# Side-chain edits at an antibody interface with a DUF3606 protein

The target is a DUF3606 domain-containing protein from Mesorhizobium, and its sequence here may represent a single domain.

Target sequence: MRPAVGSHGRDIRKMTDEQEKPPAATDDVVRRLVNKTGITEAQARELVAFLGRNNWTSLLREARILNPKP

The binder is an antibody Fv, numbered sequentially along each chain.

Starting sequences: VH: QVQLVQSGAEVKKPGASVKVSCKASGYTFLDSIMHWVRQAPGQGLEWMGRIIVEVGTTKYAPRLQDRVTMTRDTSTSTVYMELSSLRSEDTAVYYCAREVNHGNINEYVWGQGTTVTVSS VL: DVVMTQSPLSLPVTLGQPASISCKSSQSLQDDDLPAWLNWFQQRPGQSPRRLIYKASNRDSGVPDRFSGSGSGTDFTLKISRVEAEDVGVYYCMQDFHLPLTFGQGTRLEIK

Modelled complex:
């Protein structure tokens, strides 16, 4: 998770403004994680910020720790 | 490169509490998941719980959940494990371990251990 | 709790010979066909544990290539191709897929 300094615009525009980091790709990973594991969108966004959107194996493990598969 | 330095040995009476510290050196303390693992004399390893350092979120082993608390102080790069209502079976070496698992980085480093002896 | 069963529990090995340690879990340690969350740790006498292998088969940084891990699902193996004197110690598998995280009982490797 990024530090809670995001409210002061700390490099957020540079990351979301750049063509190399489209918001749709992050939203897709978040949605996929929520659908797969049943965690909340807020939890999924925290995990993606902490582990990175390309680290699916680790995202899935942490999500299942938060909400174990029945 | 990254080192975890734990607080010194403790001798406690049954019913007391102990708080063990684990200080991390290095630039990536906030990226850490810090685990606590204990080892009774001559026995194997038992996972006690973990804390996600950046946010402070914890998960504990169910059989210890009522007695263990893990916290962190980001200003000193230190995590703490407190175990209350000590019993003789809590006599063990207590280890902290640092897990980093993001991007292409996968690291796992252990502290030197802290001996806690619980005796009447 | 996921039970991790190691065999053998005691492993005397002649210097220079191979060694193999089995670890079996009571539940699968992987989701679909993703890598299994199975780790191997080495604890030399009087020392803290050191991770050797993560995700079943990935050697940790600085671990000699004579150590290798394999397996999937519930069945895992650690192999040492040629045992050296510094390999004496106890080896533990650990799963970090299910809470609580659990270790095997340990395999004591000794030079005979």
């Amino acid at each position: 998770m990024r530090p809670a300094v995001g409210s002061h615009g700390r490099d957020i525009r540079k990351m979301t403004d750049e063509q190399e980091k489209p918001p749709a790709a992050t939203d897709d990973v978040v949605r996929r994680l929520v659908n797969k594991t049943g965690i909340t969108e807020a939890q999924a966004r925290e995990l993606v910020a902490f582990l990175g959107r390309n680290n699916w194996t680790s995202l899935l493990r942490e999500a299942r720790i938060l909400n174990p598969k029945p | 490169q990254v080192q975890l330095v734990q607080s010194g040995a403790e001798v406690k009476k049954p019913g007391a509490s102990v708080k063990v510290s684990c200080k991390a050196s290095g630039y990536t303390f906030l990226d850490s998941i810090m685990h606590w693992v204990r080892q009774a004399p001559g026995q194997g390893l038992e996972w006690m719980g973990r804390i996600i350092v950046e946010v402070g979120t914890t998960k504990y082993a169910p059989r210890l959940q009522d007695r263990v608390t893990m916290t962190r102080d980001t200003s000193t790069s230190t995590v703490y494990m407190e175990l209350s209502s000590l019993r003789s079976e809590d006599t063990a070496v207590y280890y902290c371990a640092r897990e980093v698992n993001h991007g292409n980085i996968n690291e796992y480093v252990w502290g030197q251990g802290t001996t806690v002896t619980v005796s009447s | 709790d996921v039970v991790m069963t190691q065999s053998p529990l005691s492993l005397p090995v002649t210097l220079g010979q191979p060694a193999s340690i089995s670890c079996k879990s009571s539940q699968s340690l992987q989701d679909d066909d993703l890598p299994a969350w199975l780790n191997w740790f080495q604890q030399r006498p009087g020392q803290s544990p050191r991770r050797l292998i993560y995700k079943a088969s990935n050697r940790d940084s600085g671990v000699p290539d004579r150590f290798s891990g394999s397996g999937s699902g519930t069945d895992f193996t650690l192999k040492i191709s040629r045992v050296e004197a510094e390999d004496v110690g106890v080896y533990y598998c650990m799963q970090d897929f299910h809470l609580p995280l659990t270790f095997g009982q340990g395999t004591r490797l000794e030079i005979k």

The site is mostly helical. It combines the target's hydrophobic F50, L51, L60 and I65 with polar T57 and S58 and charged K36, R61, E62 and R64. All structures and changes in binding are computed predictions, with no measurement to confirm them. Each trial is compared with the template, the best design so far, which is initially the starting Fv.

## Heavy-chain S32->R + N101->T

Heavy-chain S32, in CDR-H1, grazes target F50, while N101, in CDR-H3, hydrogen-bonds to target S58. With arginine and threonine in their places, the design ranks lower and yields no reliable model of the complex. The shorter threonine may fail to reach S58, although the arginine could equally be responsible.

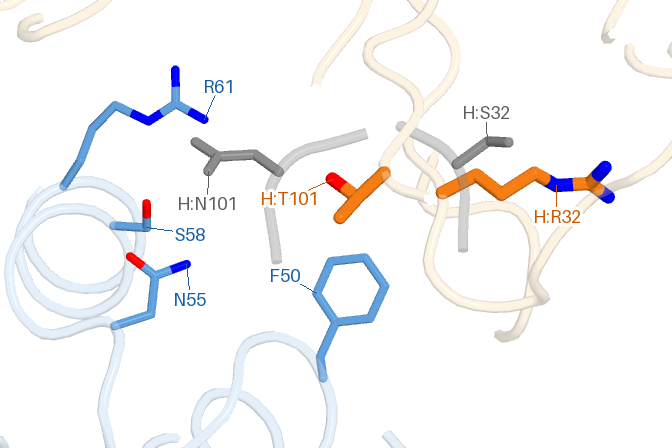
Heavy-chain S32->R + N101->T is overlaid on the template pose near target F50, N55, S58 and R61, with old side chains gray, new ones orange and target residues blue. Dashes in these pictures mark polar contacts in a single prediction; a bond that most other predictions lack is treated as absent in the text.

## Heavy-chain G103->Q + light-chain P35->I

Both original residues are peripheral: heavy-chain G103 brushes target L51 and N55, and light-chain P35 brushes target T57. Predicted binding is reduced, and the variant's placement is uncertain. Glycine and proline strongly influence backbone geometry, so a change in loop shape is one possible cause.

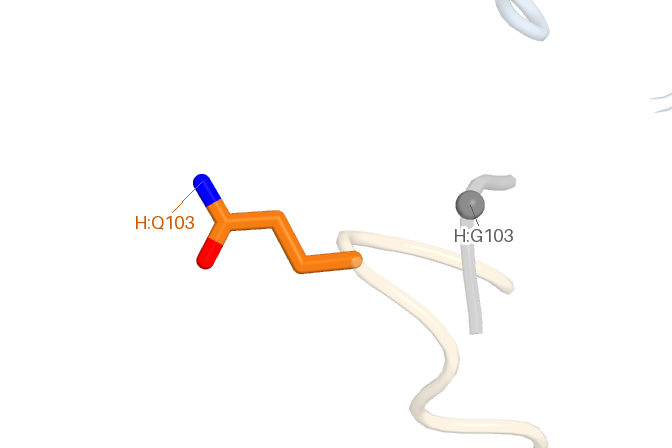
Heavy-chain G103->Q is overlaid on the template pose, with no target residue near enough to draw.

## Heavy-chain I33->T

Heavy-chain I33, in CDR-H1, rests against target F50. Threonine keeps its branching but is smaller and carries a hydroxyl. The edit is computed to be unfavorable. No dependable geometry emerges, but this single edit suggests that the aromatic ring prefers a larger, nonpolar partner.

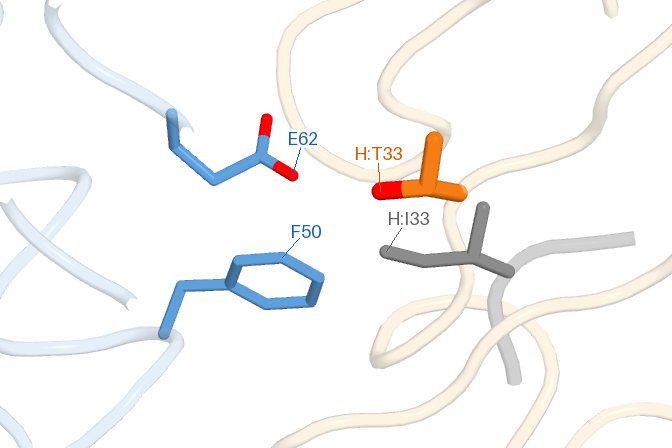
Heavy-chain I33->T is shown with target F50 and E62.

## Heavy-chain R50->Y + light-chain L34->I

Heavy-chain R50, in CDR-H2, forms a salt bridge with target E62 and contacts I65, while lying near the target's similarly charged R61. Light-chain L34 lightly touches target W56, T57 and L60. The variant is far inferior by the score, and its contacts cannot be assigned. Losing the E62 pairing may outweigh any relief of repulsion, though the light-chain edit may also contribute.

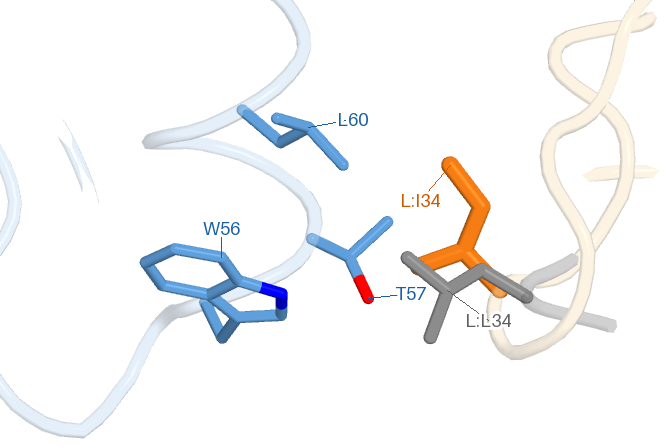
Light-chain L34->I is overlaid on the template pose beside target W56, T57 and L60.

## Heavy-chain E54->L + E99->Y

This trial replaces two acidic residues. Heavy-chain E54 skims target M1, R2 and F50, whereas heavy-chain E99, in CDR-H3, forms a salt bridge with target R61. The predicted effect is strongly negative, and the complex is poorly defined. Loss of the charge partner for R61 is the likelier explanation, but neither edit is tested alone.

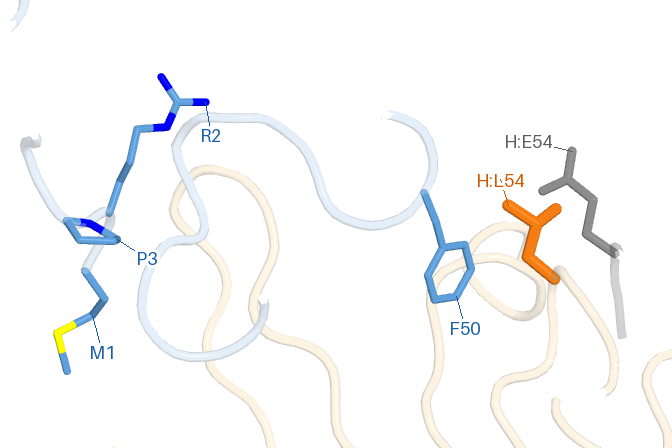
Heavy-chain E54->L appears with target M1, R2, P3 and F50.

## Heavy-chain S32->Y + N101->Y

Tyrosines replace heavy-chain S32, at the edge of target F50, and N101, the hydrogen-bond partner of target S58. This variant ranks lower, without a trustworthy bound structure. Both pairs tried at these positions enlarge the serine and remove the asparagine's amide, so either crowding or a lost hydrogen bond would fit.

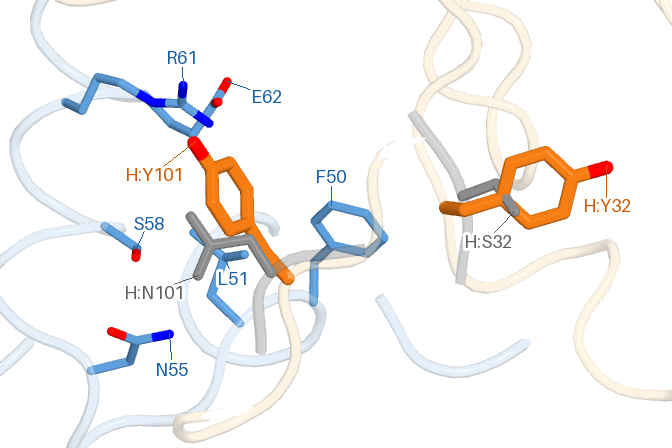
Heavy-chain S32->Y + N101->Y is overlaid on the template pose near target F50, L51, N55, S58, R61 and E62.

## Heavy-chain G103->Y

Heavy-chain G103, in marginal contact with target L51 and N55, receives an aromatic side chain. Predicted binding is essentially unchanged, and the template is retained. The tyrosine lies against target K14, D17, E18 and G52, hydrogen-bonding to E18 and the K14 backbone. Heavy-chain F29 and H102 also gain hydrogen bonds to the target backbone, at G9 and L51 respectively. The contacts do not explain the flat result.

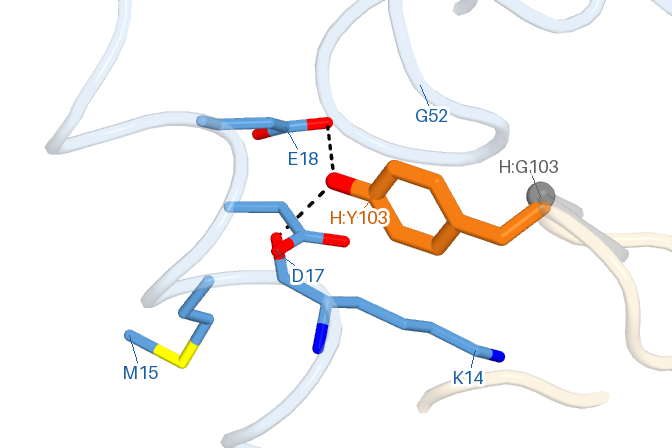
Heavy-chain G103->Y is shown with target K14, M15, D17, E18 and G52, with the template overlaid on the new pose.

## Light-chain D31->L + W37->R

In CDR-L1, D31 contacts target L60 and forms a salt bridge with R64, while light-chain W37 covers target T57, S58 and R61. The pair of edits is computed to be highly unfavorable, leaving no credible arrangement of the complex. Plausible causes are the lost salt bridge, the lost aromatic surface and a new positive charge beside R61.

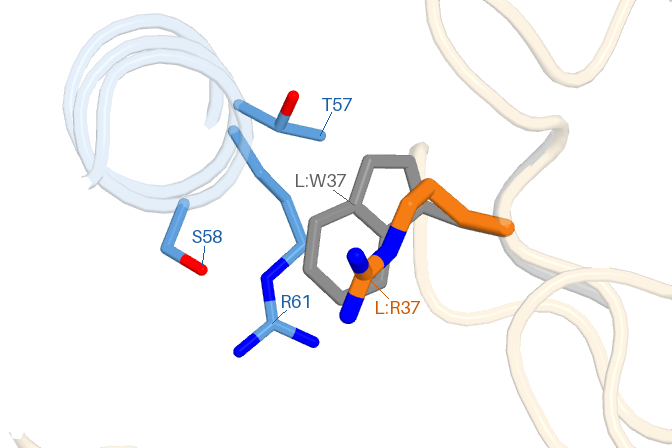
Light-chain W37->R is overlaid on the template pose near target T57, S58 and R61.

## Light-chain D96->S

Light-chain D96, in CDR-L3, holds target R61 through a salt bridge and a backbone hydrogen bond. Serine is inferior by the score, and its contacts remain uncertain. It could in principle preserve a backbone interaction but cannot supply the charge, which suggests that the carboxylate matters.

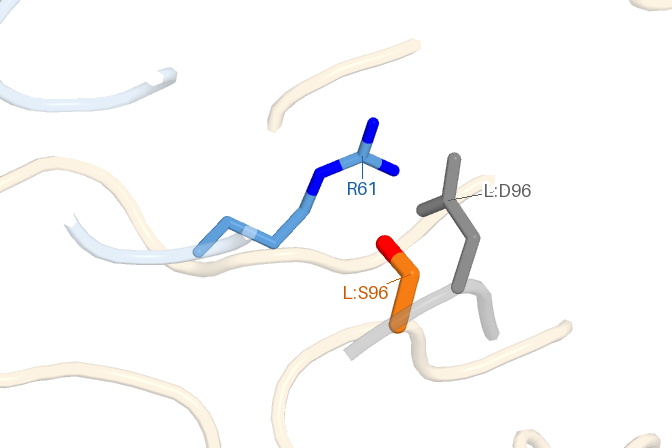
Light-chain D96->S is shown beside target R61.

## Heavy-chain V55->F

Heavy-chain V55, in CDR-H2, makes no consistent contact with the target. With phenylalanine, predicted binding is improved, and this variant becomes the template. The new ring packs against target E46 and F50. It probably spans a gap that valine cannot, extending the nonpolar cover that heavy-chain I33 and I52 give to F50.

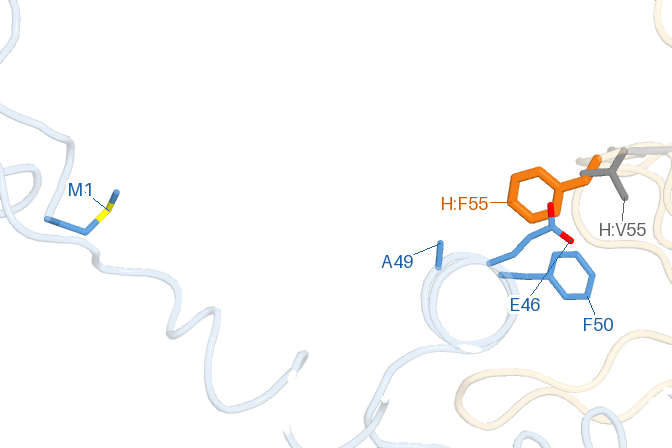
Heavy-chain V55->F appears with target M1, E46, A49 and F50.

## Heavy-chain E54->R + H102->R

In the current template, heavy-chain E54 lies against target F50, and heavy-chain H102 against target L51. The double arginine variant ranks higher, and both edits are carried forward. Each keeps its predecessor's packing, and R102 adds hydrogen bonds to the backbone of target A49 and F50. Among other shifts, heavy-chain G103 gains a backbone hydrogen bond with target L51, heavy-chain K59 loses target L66, and light-chain D31 loses a salt bridge to target K36. A long donor may suit the exposed carbonyls at this helix end, although the two edits cannot be separated.

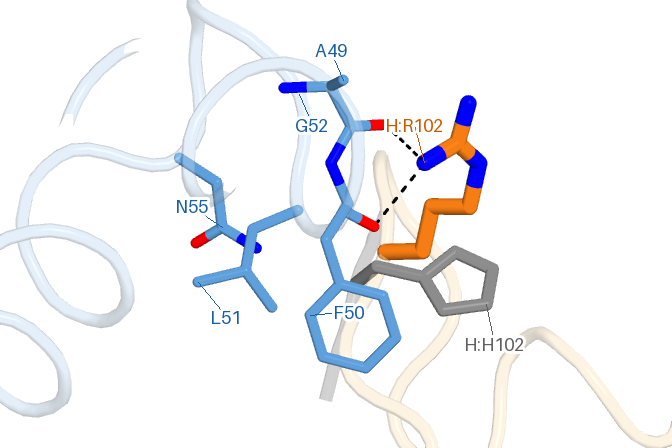
Heavy-chain H102->R is shown with target A49, F50, L51, G52 and N55.

## Heavy-chain I33->V + light-chain D32->S

Heavy-chain I33 contacts target F50, and light-chain D32 forms a salt bridge with target K36. The predicted effect of the two edits is negative. Valine still reaches F50, but serine has no stable contact, and light-chain D31 loses a salt bridge to target K69. Thinner packing, weaker charge pairing or both could account for the decline.

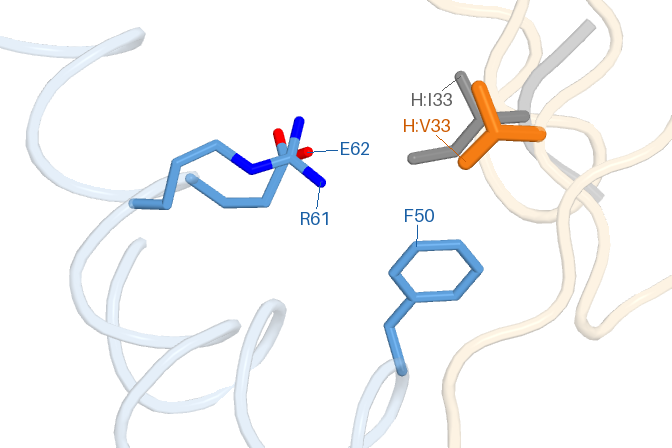
Heavy-chain I33->V appears beside target F50, R61 and E62.

## Heavy-chain D31->G + light-chain L101->Y

Heavy-chain D31 only grazes target F50, and light-chain L101, in CDR-L3, has no persistent target contact. The variant is superior by the score and becomes the template. Glycine remains at the margin of F50, while tyrosine just reaches target R61 and I65. Heavy-chain R54 gains packing with target A49, and light-chain D31 with target R64, although D31 loses its K69 salt bridge and heavy-chain R50 leaves target I65. The benefit may be indirect, since the edited residues touch so little.

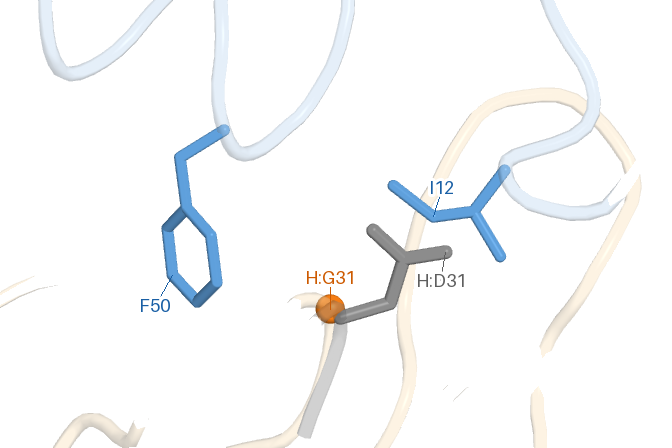
Heavy-chain D31->G is shown near target I12 and F50, with the previous template overlaid on the new pose.

## Heavy-chain I105->N + light-chain Y101->Q

Heavy-chain I105 has no regular target partner, and light-chain Y101 lightly touches target R61 and I65. With amides at both positions, predicted binding is reduced. Neither engages the target steadily, and light-chain D31 loses its packing with target R64. The bulkier residues may help support the binding loops.

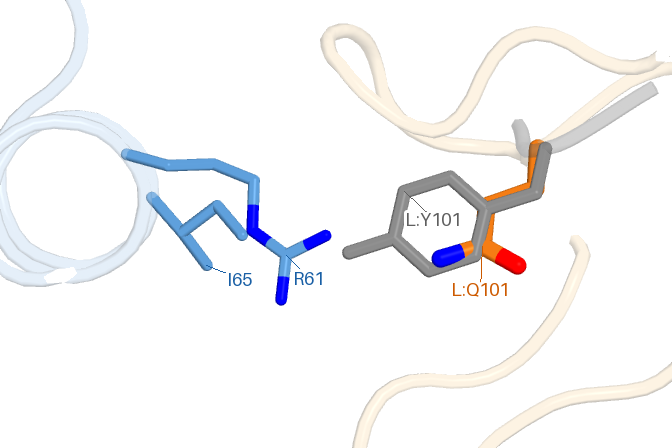
Light-chain Y101->Q is shown with target R61 and I65.

## Heavy-chain E107->T + light-chain D32->P

Heavy-chain E107 makes no lasting target contact, whereas light-chain D32 pairs with target K36. The variant ranks about level with the template and is not adopted. Neither new residue holds a contact, and packing is lost between light-chain D31 and target R64 and between light-chain L34 and target T57. The K36 salt bridge therefore seems dispensable, barring compensation, which points tentatively to heavy-chain I33->V as the source of the earlier decline.

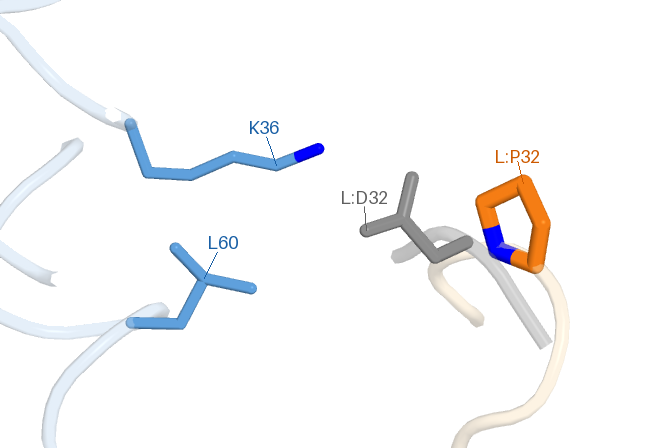
Light-chain D32->P appears with target K36 and L60.

## Heavy-chain R102->K

Heavy-chain R102 hydrogen-bonds to the backbone of target A49 and F50 and rests on L51. Lysine is computed to be roughly neutral, so arginine stays. The lysine keeps the A49 hydrogen bond and packs against F50 and L51, suggesting that either long, basic side chain can serve.

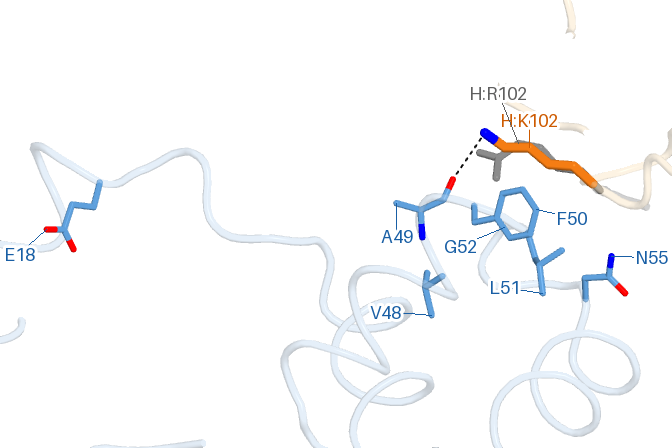
Heavy-chain R102->K is shown with target E18, V48 to G52, and N55.

## Heavy-chain R54->K + R102->K

Lysines replace both heavy-chain R54, which packs against target A49 and F50, and R102, which bonds to their backbone. Predicted binding is about the same, and the template stands. K54 retains only the F50 contact, while K102 behaves as it does alone. Arginine's guanidinium group appears unnecessary at either position.

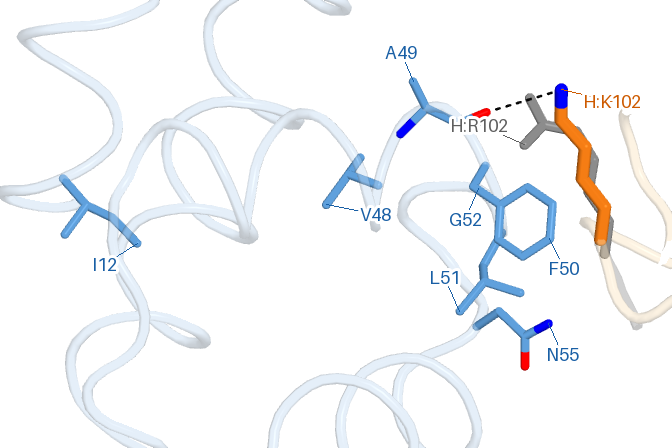
Heavy-chain R102->K is shown with target I12, V48 to G52, and N55.

## The resulting design and the target's preferences

The best design carries heavy-chain D31->G + E54->R + V55->F + H102->R and light-chain L101->Y. It ranks far higher than the starting Fv, and its interface is predicted with confidence.

Final sequences: VH: QVQLVQSGAEVKKPGASVKVSCKASGYTFLGSIMHWVRQAPGQGLEWMGRIIVRFGTTKYAPRLQDRVTMTRDTSTSTVYMELSSLRSEDTAVYYCAREVNRGNINEYVWGQGTTVTVSS VL: DVVMTQSPLSLPVTLGQPASISCKSSQSLQDDDLPAWLNWFQQRPGQSPRRLIYKASNRDSGVPDRFSGSGSGTDFTLKISRVEAEDVGVYYCMQDFHLPYTFGQGTRLEIK

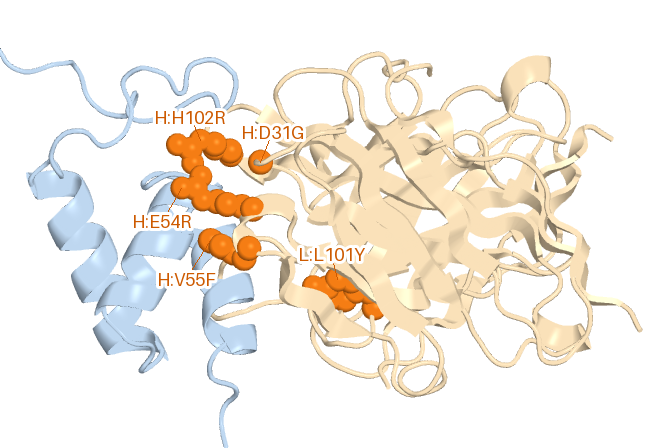
The final complex is shown with the target pale blue, the binder pale orange and side chains that differ from the start as orange spheres.

The predictions favor substantial nonpolar side chains around target F50, supplied by heavy-chain I33, I52 and F55. They also favor complementary charges: acidic heavy-chain E99 and light-chain D96 for target R61, light-chain D31 for target R64, and basic heavy-chain R50 for target E62. Aromatic light-chain W37 and the amide of heavy-chain N101 complete the interface around target S58. Of these positions, only heavy-chain 33 and 55 and light-chain 96 are tested by single edits.

At the periphery, the predictions favor arginine or lysine at heavy-chain 54 and 102, and heavy-chain G31 together with light-chain Y101. They argue against shrinking heavy-chain I33, removing the central charge pairs or replacing light-chain W37 with a cation beside target R61. Extra contacts alone, such as those of tyrosine at heavy-chain 103, need not improve predicted binding.